The target was a MarR-type helix-turn-helix protein from Halobacteria, a member of a family known for binding DNA. The site on it combined a proline-rich loop, a pair of strands joined by a glycine turn, and parts of nearby helices. The binder was a nanobody.

Target sequence: MGSPGRKKDVSDMEILRAIQTIPGPAFLTSELADRIGLSRQGTSRRLHDLEEEGLLATKKAGGRRLWWLTYDGERRLAEDSS

Starting nanobody: EVQLVESGGGLVQAGGSLRLSCAASGSISSILVMGWYRQAPGKQRVVVASIISDGSTIYSNSVKGRFTISRDNAKNTVYLQMNSLKPEDTAVYYCWLLDESSNHYWGQGTQVTVSS

Modelled complex:
Amino acid sequence: MGSPGRKKDVSDMEILRAIQTIPGPAFLTSELADRIGLSRQGTSRRLHDLEEEGLLATKKAGGRRLWWLTYDGERRLAEDSS
Amino acid sequence: EVQLVESGGGLVQAGGSLRLSCAASGSISSILVMGWYRQAPGKQRVVVASIISDGSTIYSNSVKGRFTISRDNAKNTVYLQMNSLKPEDTAVYYCWLLDESSNHYWGQGTQVTVSS
Repeated sequence: MGSPGRKKDVSDMEILRAIQTIPGPAFLTSELADRIGLSRQGTSRRLHDLEEEGLLATKKAGGRRLWWLTYDGERRLAEDSS
Repeated sequence: EVQLVESGGGLVQAGGSLRLSCAASGSISSILVMGWYRQAPGKQRVVVASIISDGSTIYSNSVKGRFTISRDNAKNTVYLQMNSLKPEDTAVYYCWLLDESSNHYWGQGTQVTVSS
């Protein structure tokens, strides 16, 4: 029963744009959670949804979960920014 | 503070090979990931290959089977062996490091140019 960590509905595109503000090609769940104002659990759920769509890839290592944009994710962002 | 120094870039004919090196120095805390991304003119940067603190590796689909990332644990150095190079591999290749404190570092980049 998740307690709220959401401030308001955040769109998939808002999430993808926030990822671009992180200063590396890969990031941790906590880094994105801080940027979009959701709980780590809520952020993780949204990131797994995007991974299932093929826009992100992920790997667990060091007790942490690492995420990065796939080529399709990068293309989605480039198409939308015009 | 961490410094990353890249070397090994250059000009090579298609089908050839290059080996990139990246050495991390300075106040290095727990390294979570080291790896490479590349950016060609007018294109978005993409992750090429990464090696994680547990030794596991990640490759983009475009380089699987041709590129190999490896790490010398004693020197905090990663290598990218690039075989069967194609003109599409032409880009500036950047070394990148993410530590366990969420700090990101990257180098100046090294140019790789593959002629047909």

All structures here were modeled, so read every effect on binding as a prediction and not a measurement. Numbering runs sequentially along each chain, without an antibody scheme.

At the start, the nanobody's Tyr37, Val47, Trp96 and Trp106 gathered around the target's Pro23–Ala26 loop, and its His104 hydrogen-bonded to target Glu31. CDR1 rested on target Leu28 and Leu66, and CDR2 on the target strands at Lys59, Ala61 and Trp68. Each variant was built on and compared with the working design, meaning the best so far. All substitutions were in the nanobody.

Isoleucine in place of Ser56, serine in place of Thr57 and tyrosine in place of Leu98 ranked far worse. The two CDR2 residues had only brushed target Lys59, while Leu98 in CDR3 lay near target Ala26, Leu28, Glu31 and Leu66. Tyrosine may have crowded that space, but no reliable complex emerged to show it.

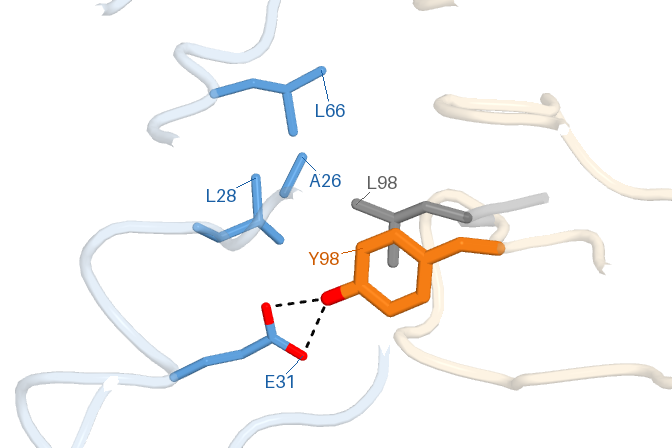
Tyrosine in place of Leu98 near target Ala26, Leu28, Glu31 and Leu66, with the old side chain gray, the new one orange and target residues blue. Throughout, dashed lines are the polar contacts of just the one model drawn; some don't hold up in repeat predictions, and the text doesn't count them.

With asparagine in place of both Ser102 and His104 in CDR3, the variant underperformed in silico. Asn102 traded packing on target Glu31 for a hydrogen bond to target Arg64. Asn104 lost the histidine's bond to Glu31 and its packing on target Pro23 and Gly24, and CDR1 and CDR2 also shed contacts. The new bond apparently could not cover these losses.

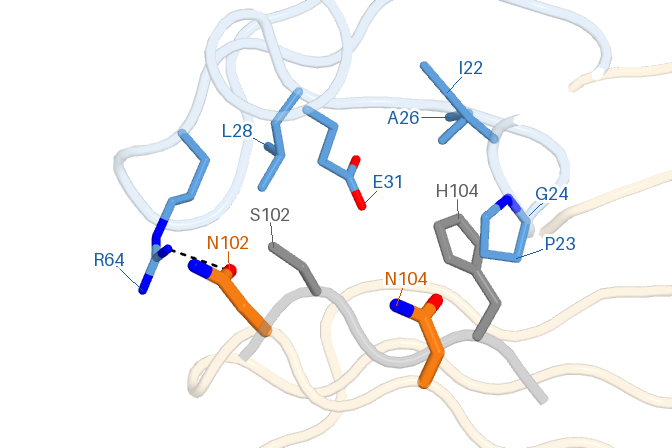
Asparagine in place of Ser102 and His104, with target Pro23, Gly24, Glu31 and Arg64.

Arginine in place of Ile52, together with aspartate in place of Ser56, ranked far worse. Ile52 had lain against target Lys59 and Ala61, so arginine may have brought unwelcome length and positive charge beside a lysine. The modeled pose was too uncertain to confirm this.

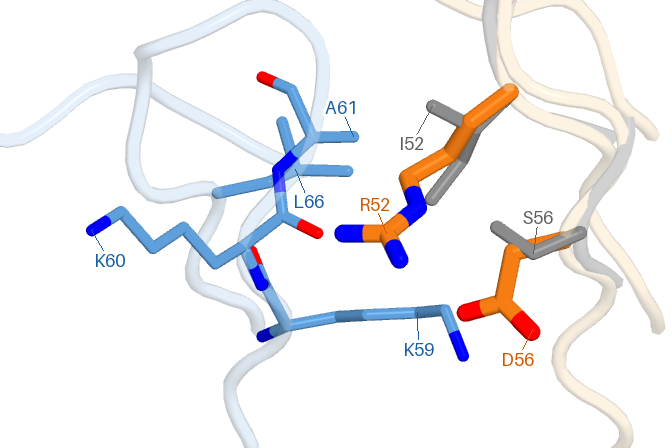
Arginine in place of Ile52 and aspartate in place of Ser56, overlaid on the earlier pose near target Lys59 and Ala61.

Phenylalanine in place of Leu32 and aspartate in place of Ile52 left the ranking about level. The CDR1 ring kept target Leu28 and also reached Ala61, Gly62 and Arg64, while Asp52 held target Ala61 but let go of Lys59. Gains and losses may have canceled, and the starting nanobody remained the working design.

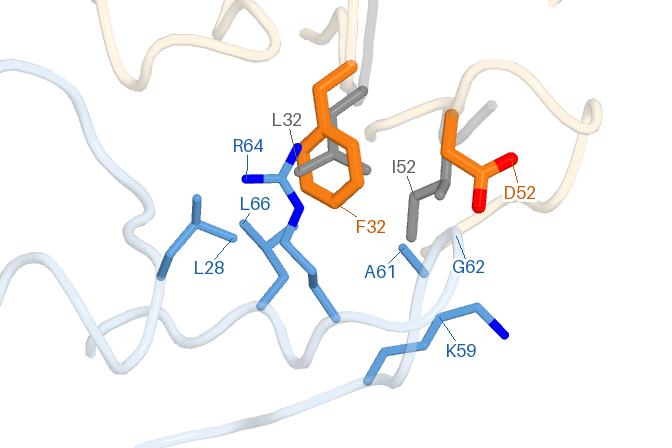
Phenylalanine in place of Leu32 and aspartate in place of Ile52, among target Leu28, Lys59, Ala61 and Arg64.

A variant with isoleucine in place of Val33, leucine in place of Ile58 and phenylalanine in place of Ser102 underperformed badly in silico. The original residues had touched target Leu66, the Lys59 and Trp68 pair, and Glu31, respectively. Added bulk or altered branching could have spoiled the fit, though no dependable pose pointed to a cause.

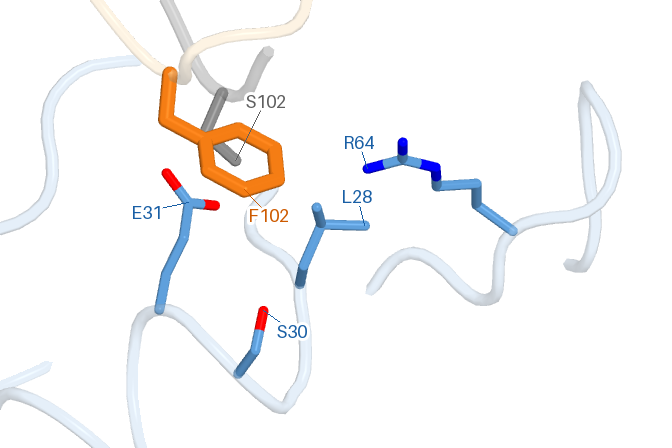
Phenylalanine in place of Ser102, near target Leu28, Glu31 and Arg64.

Valine in place of Ile58 and tyrosine in place of Trp96 ranked worse. Val58 retained target Trp68 but lost Lys59, and Tyr96 shifted along the target loop, gaining Pro23 and giving up Ala26. Nanobody Asp54 gained a salt bridge to target Lys59, but packing on target Leu28, Glu31 and Glu74 disappeared, which may have mattered more.

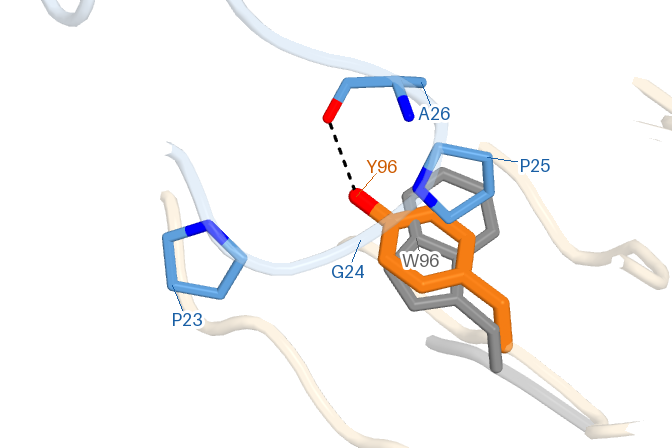
Tyrosine in place of Trp96, beside target Pro23, Gly24, Pro25 and Ala26.

With tyrosine in place of Ile58 and serine in place of His104, the ranking fell sharply. No trustworthy pose was found. A large ring may not have fitted between target Lys59 and Trp68, and serine was probably too short to span the target loop and Glu31 as histidine had.

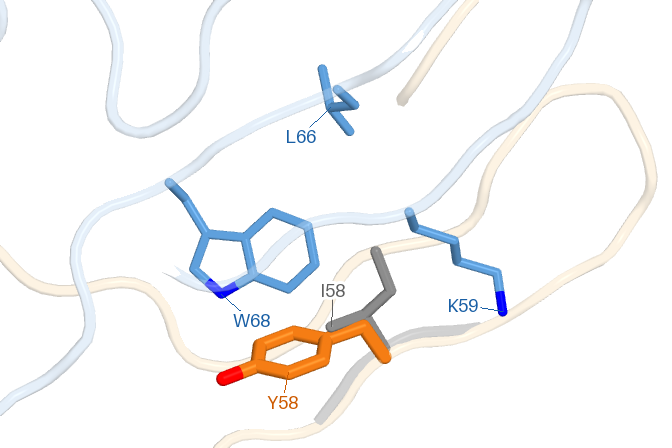
Tyrosine in place of Ile58, overlaid on the earlier pose near target Lys59, Leu66 and Trp68.

Isoleucine in place of Asp54, aspartate in place of Glu100 and serine in place of His104 ranked far worse. Asp54 had only grazed target Lys60, and Glu100 had bonded to target Arg64 through its backbone. Losing the histidine's contacts was again a plausible cause, but the complex could not be modeled with confidence.

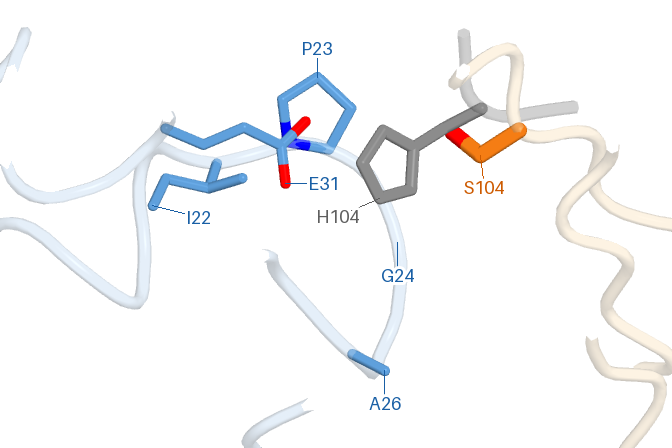
Serine in place of His104, near target Pro23, Gly24 and Glu31.

Threonine in place of Ser53 and aspartate in place of Glu100 performed about the same in silico and were not kept. Thr53 picked up packing on target Ala61, while other contacts came and went. Asp100 preserved the hydrogen bond to target Arg64, as expected for a bond made by the backbone.

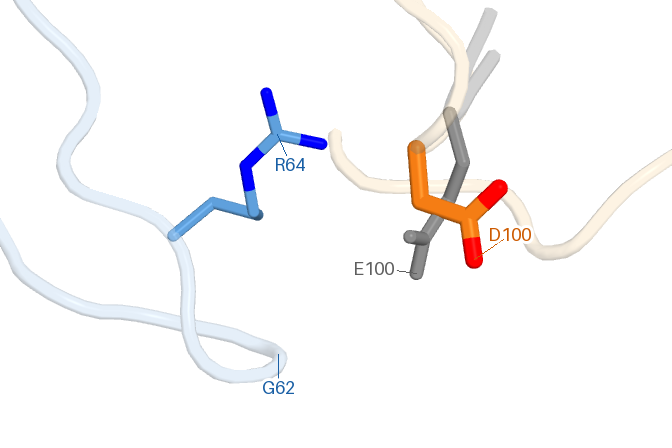
Aspartate in place of Glu100, with target Gly62 and Arg64.

Leucine in place of Thr57, paired with phenylalanine in place of His104, ranked worse. Thr57 had hardly engaged the target. Phenylalanine kept a ring at 104 but had no nitrogen to bond with target Glu31, a possible explanation that the uncertain pose left unconfirmed.

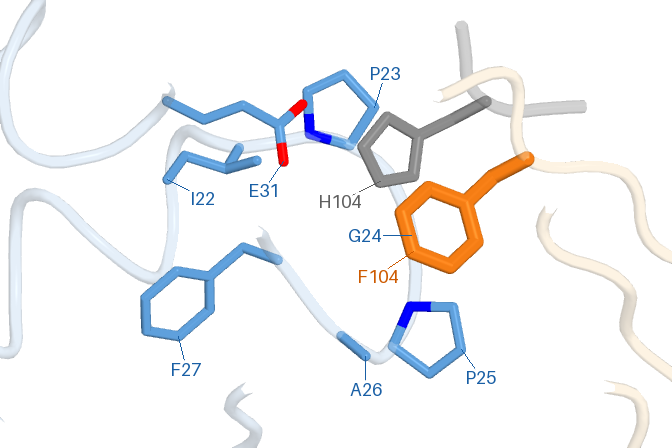
Phenylalanine in place of His104, near target Pro23, Gly24 and Glu31.

Threonine in place of Ile52 and phenylalanine in place of Trp96 outperformed the working design in silico and were carried forward. Both smaller residues touched less: Thr52 kept only target Ala61, and Phe96 only target Pro25. However, nanobody Leu32 gained target Arg64 and Leu66, and nanobody Arg45 settled against Pro25. Together the substitutions may have let their neighbors seat better.

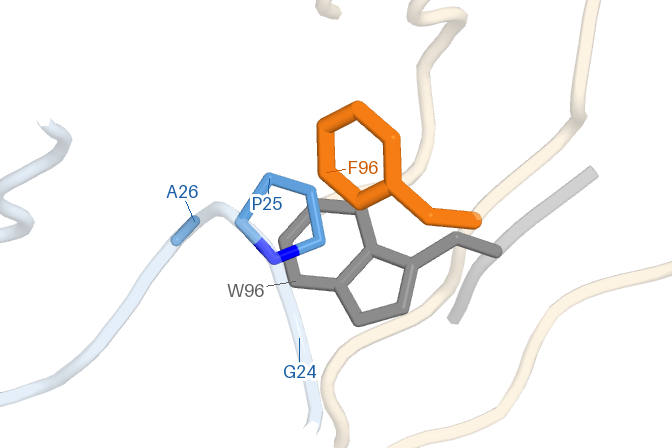
Phenylalanine in place of Trp96, beside target Gly24, Pro25 and Ala26.

The variant with arginine in place of Thr52 and glutamate in place of Leu98 ranked far worse. Charged side chains replaced residues that had rested on nonpolar target Ala61 and Leu28, and the glutamate would have been close to target Glu31. Buried charge or repulsion was plausible, although no reliable pose resulted.

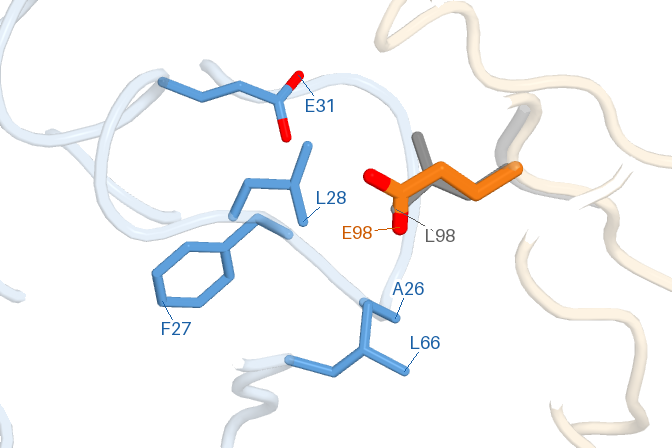
Glutamate in place of Leu98, overlaid on the earlier pose near target Leu28, Glu31 and Leu66.

Tyrosine in place of Ser102 and arginine in place of His104 underperformed by a wide margin in silico. Both original residues had touched target Glu31. Arginine can pair with glutamate, but two larger side chains may have overfilled this corner, and the model found no convincing placement.

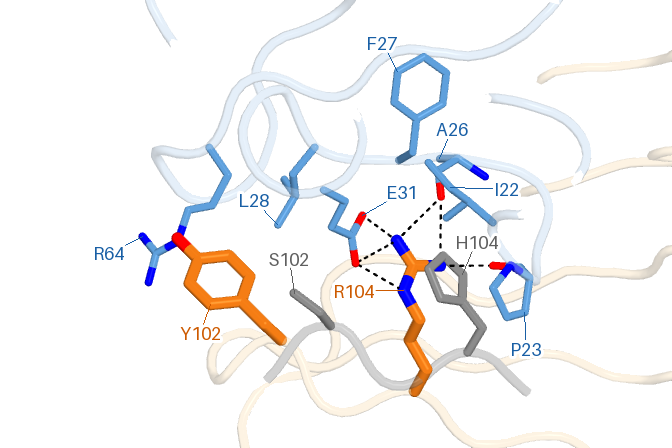
Tyrosine in place of Ser102 and arginine in place of His104, near target Pro23, Leu28 and Glu31.

Tyrosine in place of Asp54 and aspartate in place of Glu100 ranked far worse, leaving no dependable pose. Aspartate at 100 had been tolerated earlier, so suspicion fell on the tyrosine. It put a bulky ring where a small acid had skimmed target Ala61 and Gly62.

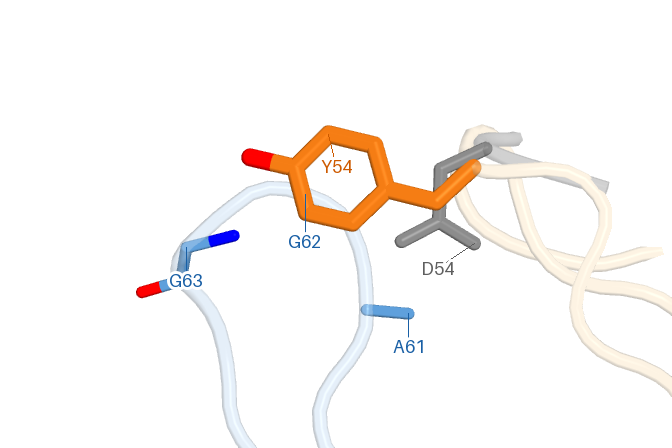
Tyrosine in place of Asp54, overlaid on the earlier pose near target Ala61, Gly62 and Gly63.

With phenylalanine in place of both Ser102 and His104, the variant ranked far below the working design. Its pose was unreliable, but two nonpolar rings would probably have crowded target Glu31 while removing its hydrogen-bond partner.

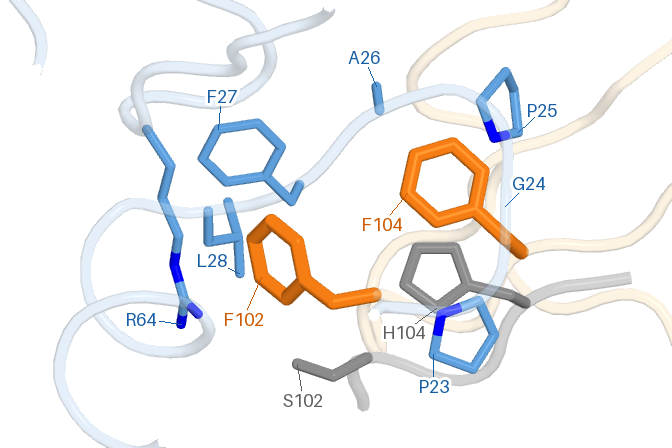
Phenylalanine in place of Ser102 and His104, near target Pro23, Gly24, Leu28 and Arg64.

Valine in place of Ile58 and leucine in place of Phe96 underperformed heavily in silico. Val58 lost target Lys59, while Leu96 touched target Gly24 and Pro25. Nanobody Val33 and Tyr37 gained contacts with that loop, but Arg45 and Val47 lost theirs with target Pro25. Aromatic rings pack well against proline, so removing one may have unsettled this patch.

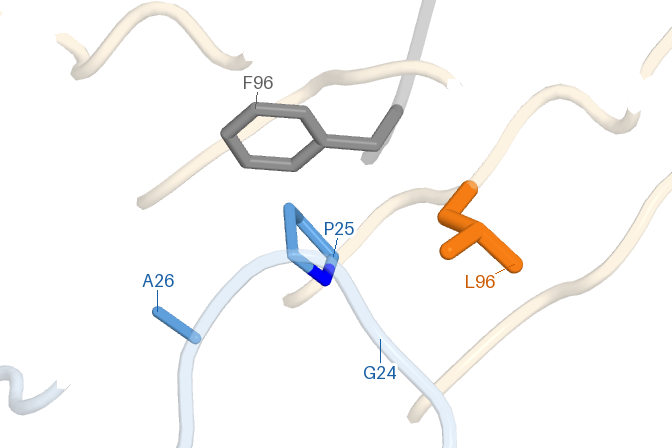
Leucine in place of Phe96, beside target Gly24, Pro25 and Ala26.

Phenylalanine in place of Leu32, leucine in place of Ile58 and asparagine in place of Glu100 ranked far worse. Phe32 added target Ala61, Leu58 kept target Trp68 but lost Lys59, and Asn100 retained the backbone bond to target Arg64. These modest contact changes did not explain so large a drop.

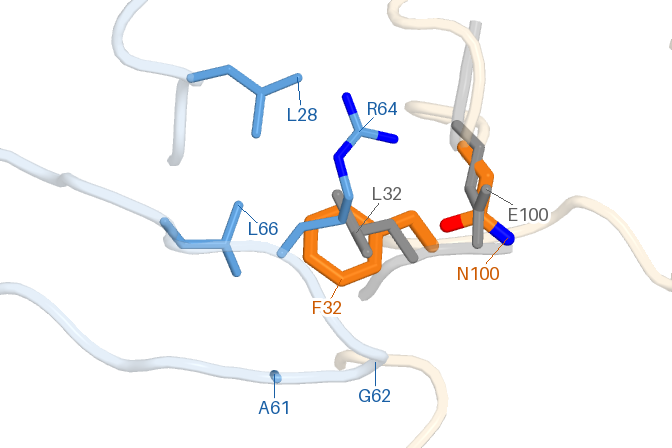
Phenylalanine in place of Leu32 and asparagine in place of Glu100, with target Leu28, Ala61, Arg64 and Leu66.

Isoleucine in place of Ser53 and glutamate in place of Asp54 ranked better, and this variant became the working design. Ile53 only grazed target Gly62, as serine had. Glu54, one carbon longer than aspartate, packed on target Ala61 and hydrogen-bonded to the backbone of Gly62. That extra reach was the likelier contributor, though it was not tested alone.

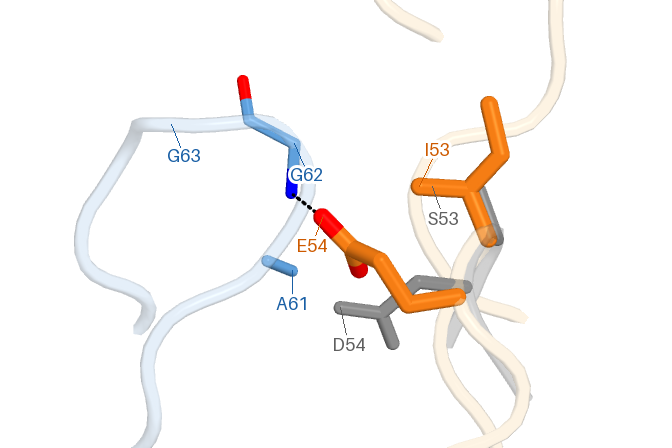
Isoleucine in place of Ser53 and glutamate in place of Asp54, by target Ala61, Gly62 and Gly63.

Valine in place of Ile58, alanine in place of Ser102 and lysine in place of Asn103 outperformed the working design in silico and were kept. This time Val58 held both target Lys59 and Trp68. Ala102 still touched target Glu31, and position 103 made no steady contact before or after. The contacts did not account for the gain, but valine's earlier setbacks may have owed more to the accompanying substitutions at 96.

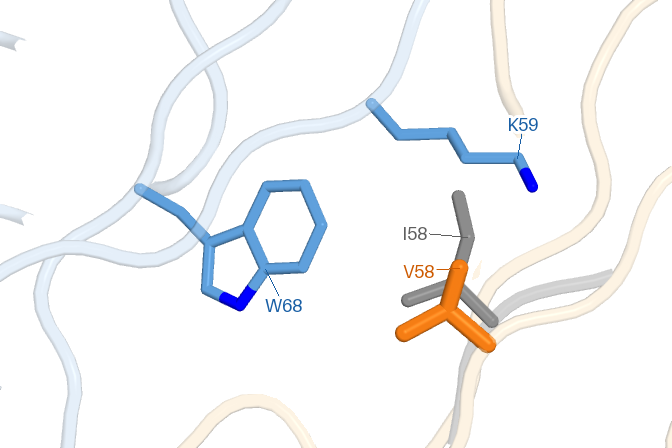
Valine in place of Ile58, with target Lys59 and Trp68.

That variant was the best overall, ranking far better than the start with a confidently predicted interface. Its new residues were Thr52, Ile53, Glu54, Val58, Phe96, Ala102 and Lys103.

Final nanobody: EVQLVESGGGLVQAGGSLRLSCAASGSISSILVMGWYRQAPGKQRVVVASITIEGSTVYSNSVKGRFTISRDNAKNTVYLQMNSLKPEDTAVYYCFLLDESAKHYWGQGTQVTVSS

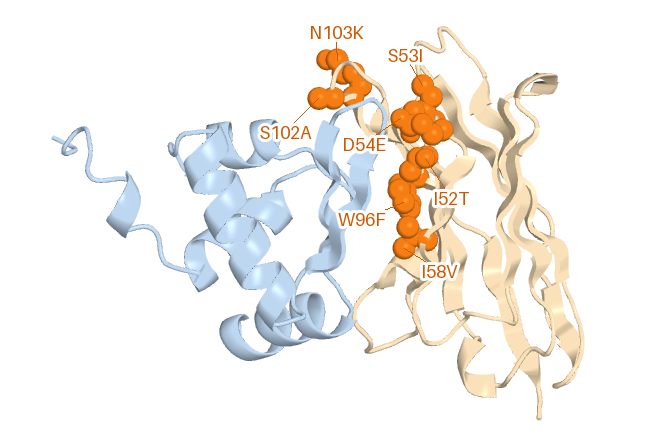
The whole final complex, with the target pale blue, the nanobody pale orange and side chains that differ from the start as orange spheres.

Since substitutions always came in groups, preferences at single positions remained inferences. Around target Pro23 and Pro25, the predictions favored an aromatic and nonpolar surface, with phenylalanine at nanobody position 96 alongside Tyr37, Val47 and Trp106. Beside target Glu31 they favored a small residue at 102 and histidine at 104, which offered both a ring and a hydrogen bond. Every variant that replaced this histidine ranked worse.

Along the target strands, the models favored compact side chains: threonine at nanobody position 52 against Ala61, and valine or isoleucine at 58 against Lys59 and Trp68. Glutamate at 54 reached the target's Gly62 backbone. Nanobody Leu32, Val33 and Leu98 covered the nonpolar patch of target Phe27, Leu28 and Leu66, while Glu100 bonded to target Arg64 through its backbone. Framework Gln44 and Arg45 met the target helix at Glu74, the arginine through a salt bridge.

The predictions argued against arginine at nanobody position 52, bulky hydrophobic residues at 54, leucine or tyrosine at 58 and 96, tyrosine or glutamate at 98, and aromatic rings at 102. Overall, they favored modestly sized side chains that preserved the existing contacts over large ones that might reach for more.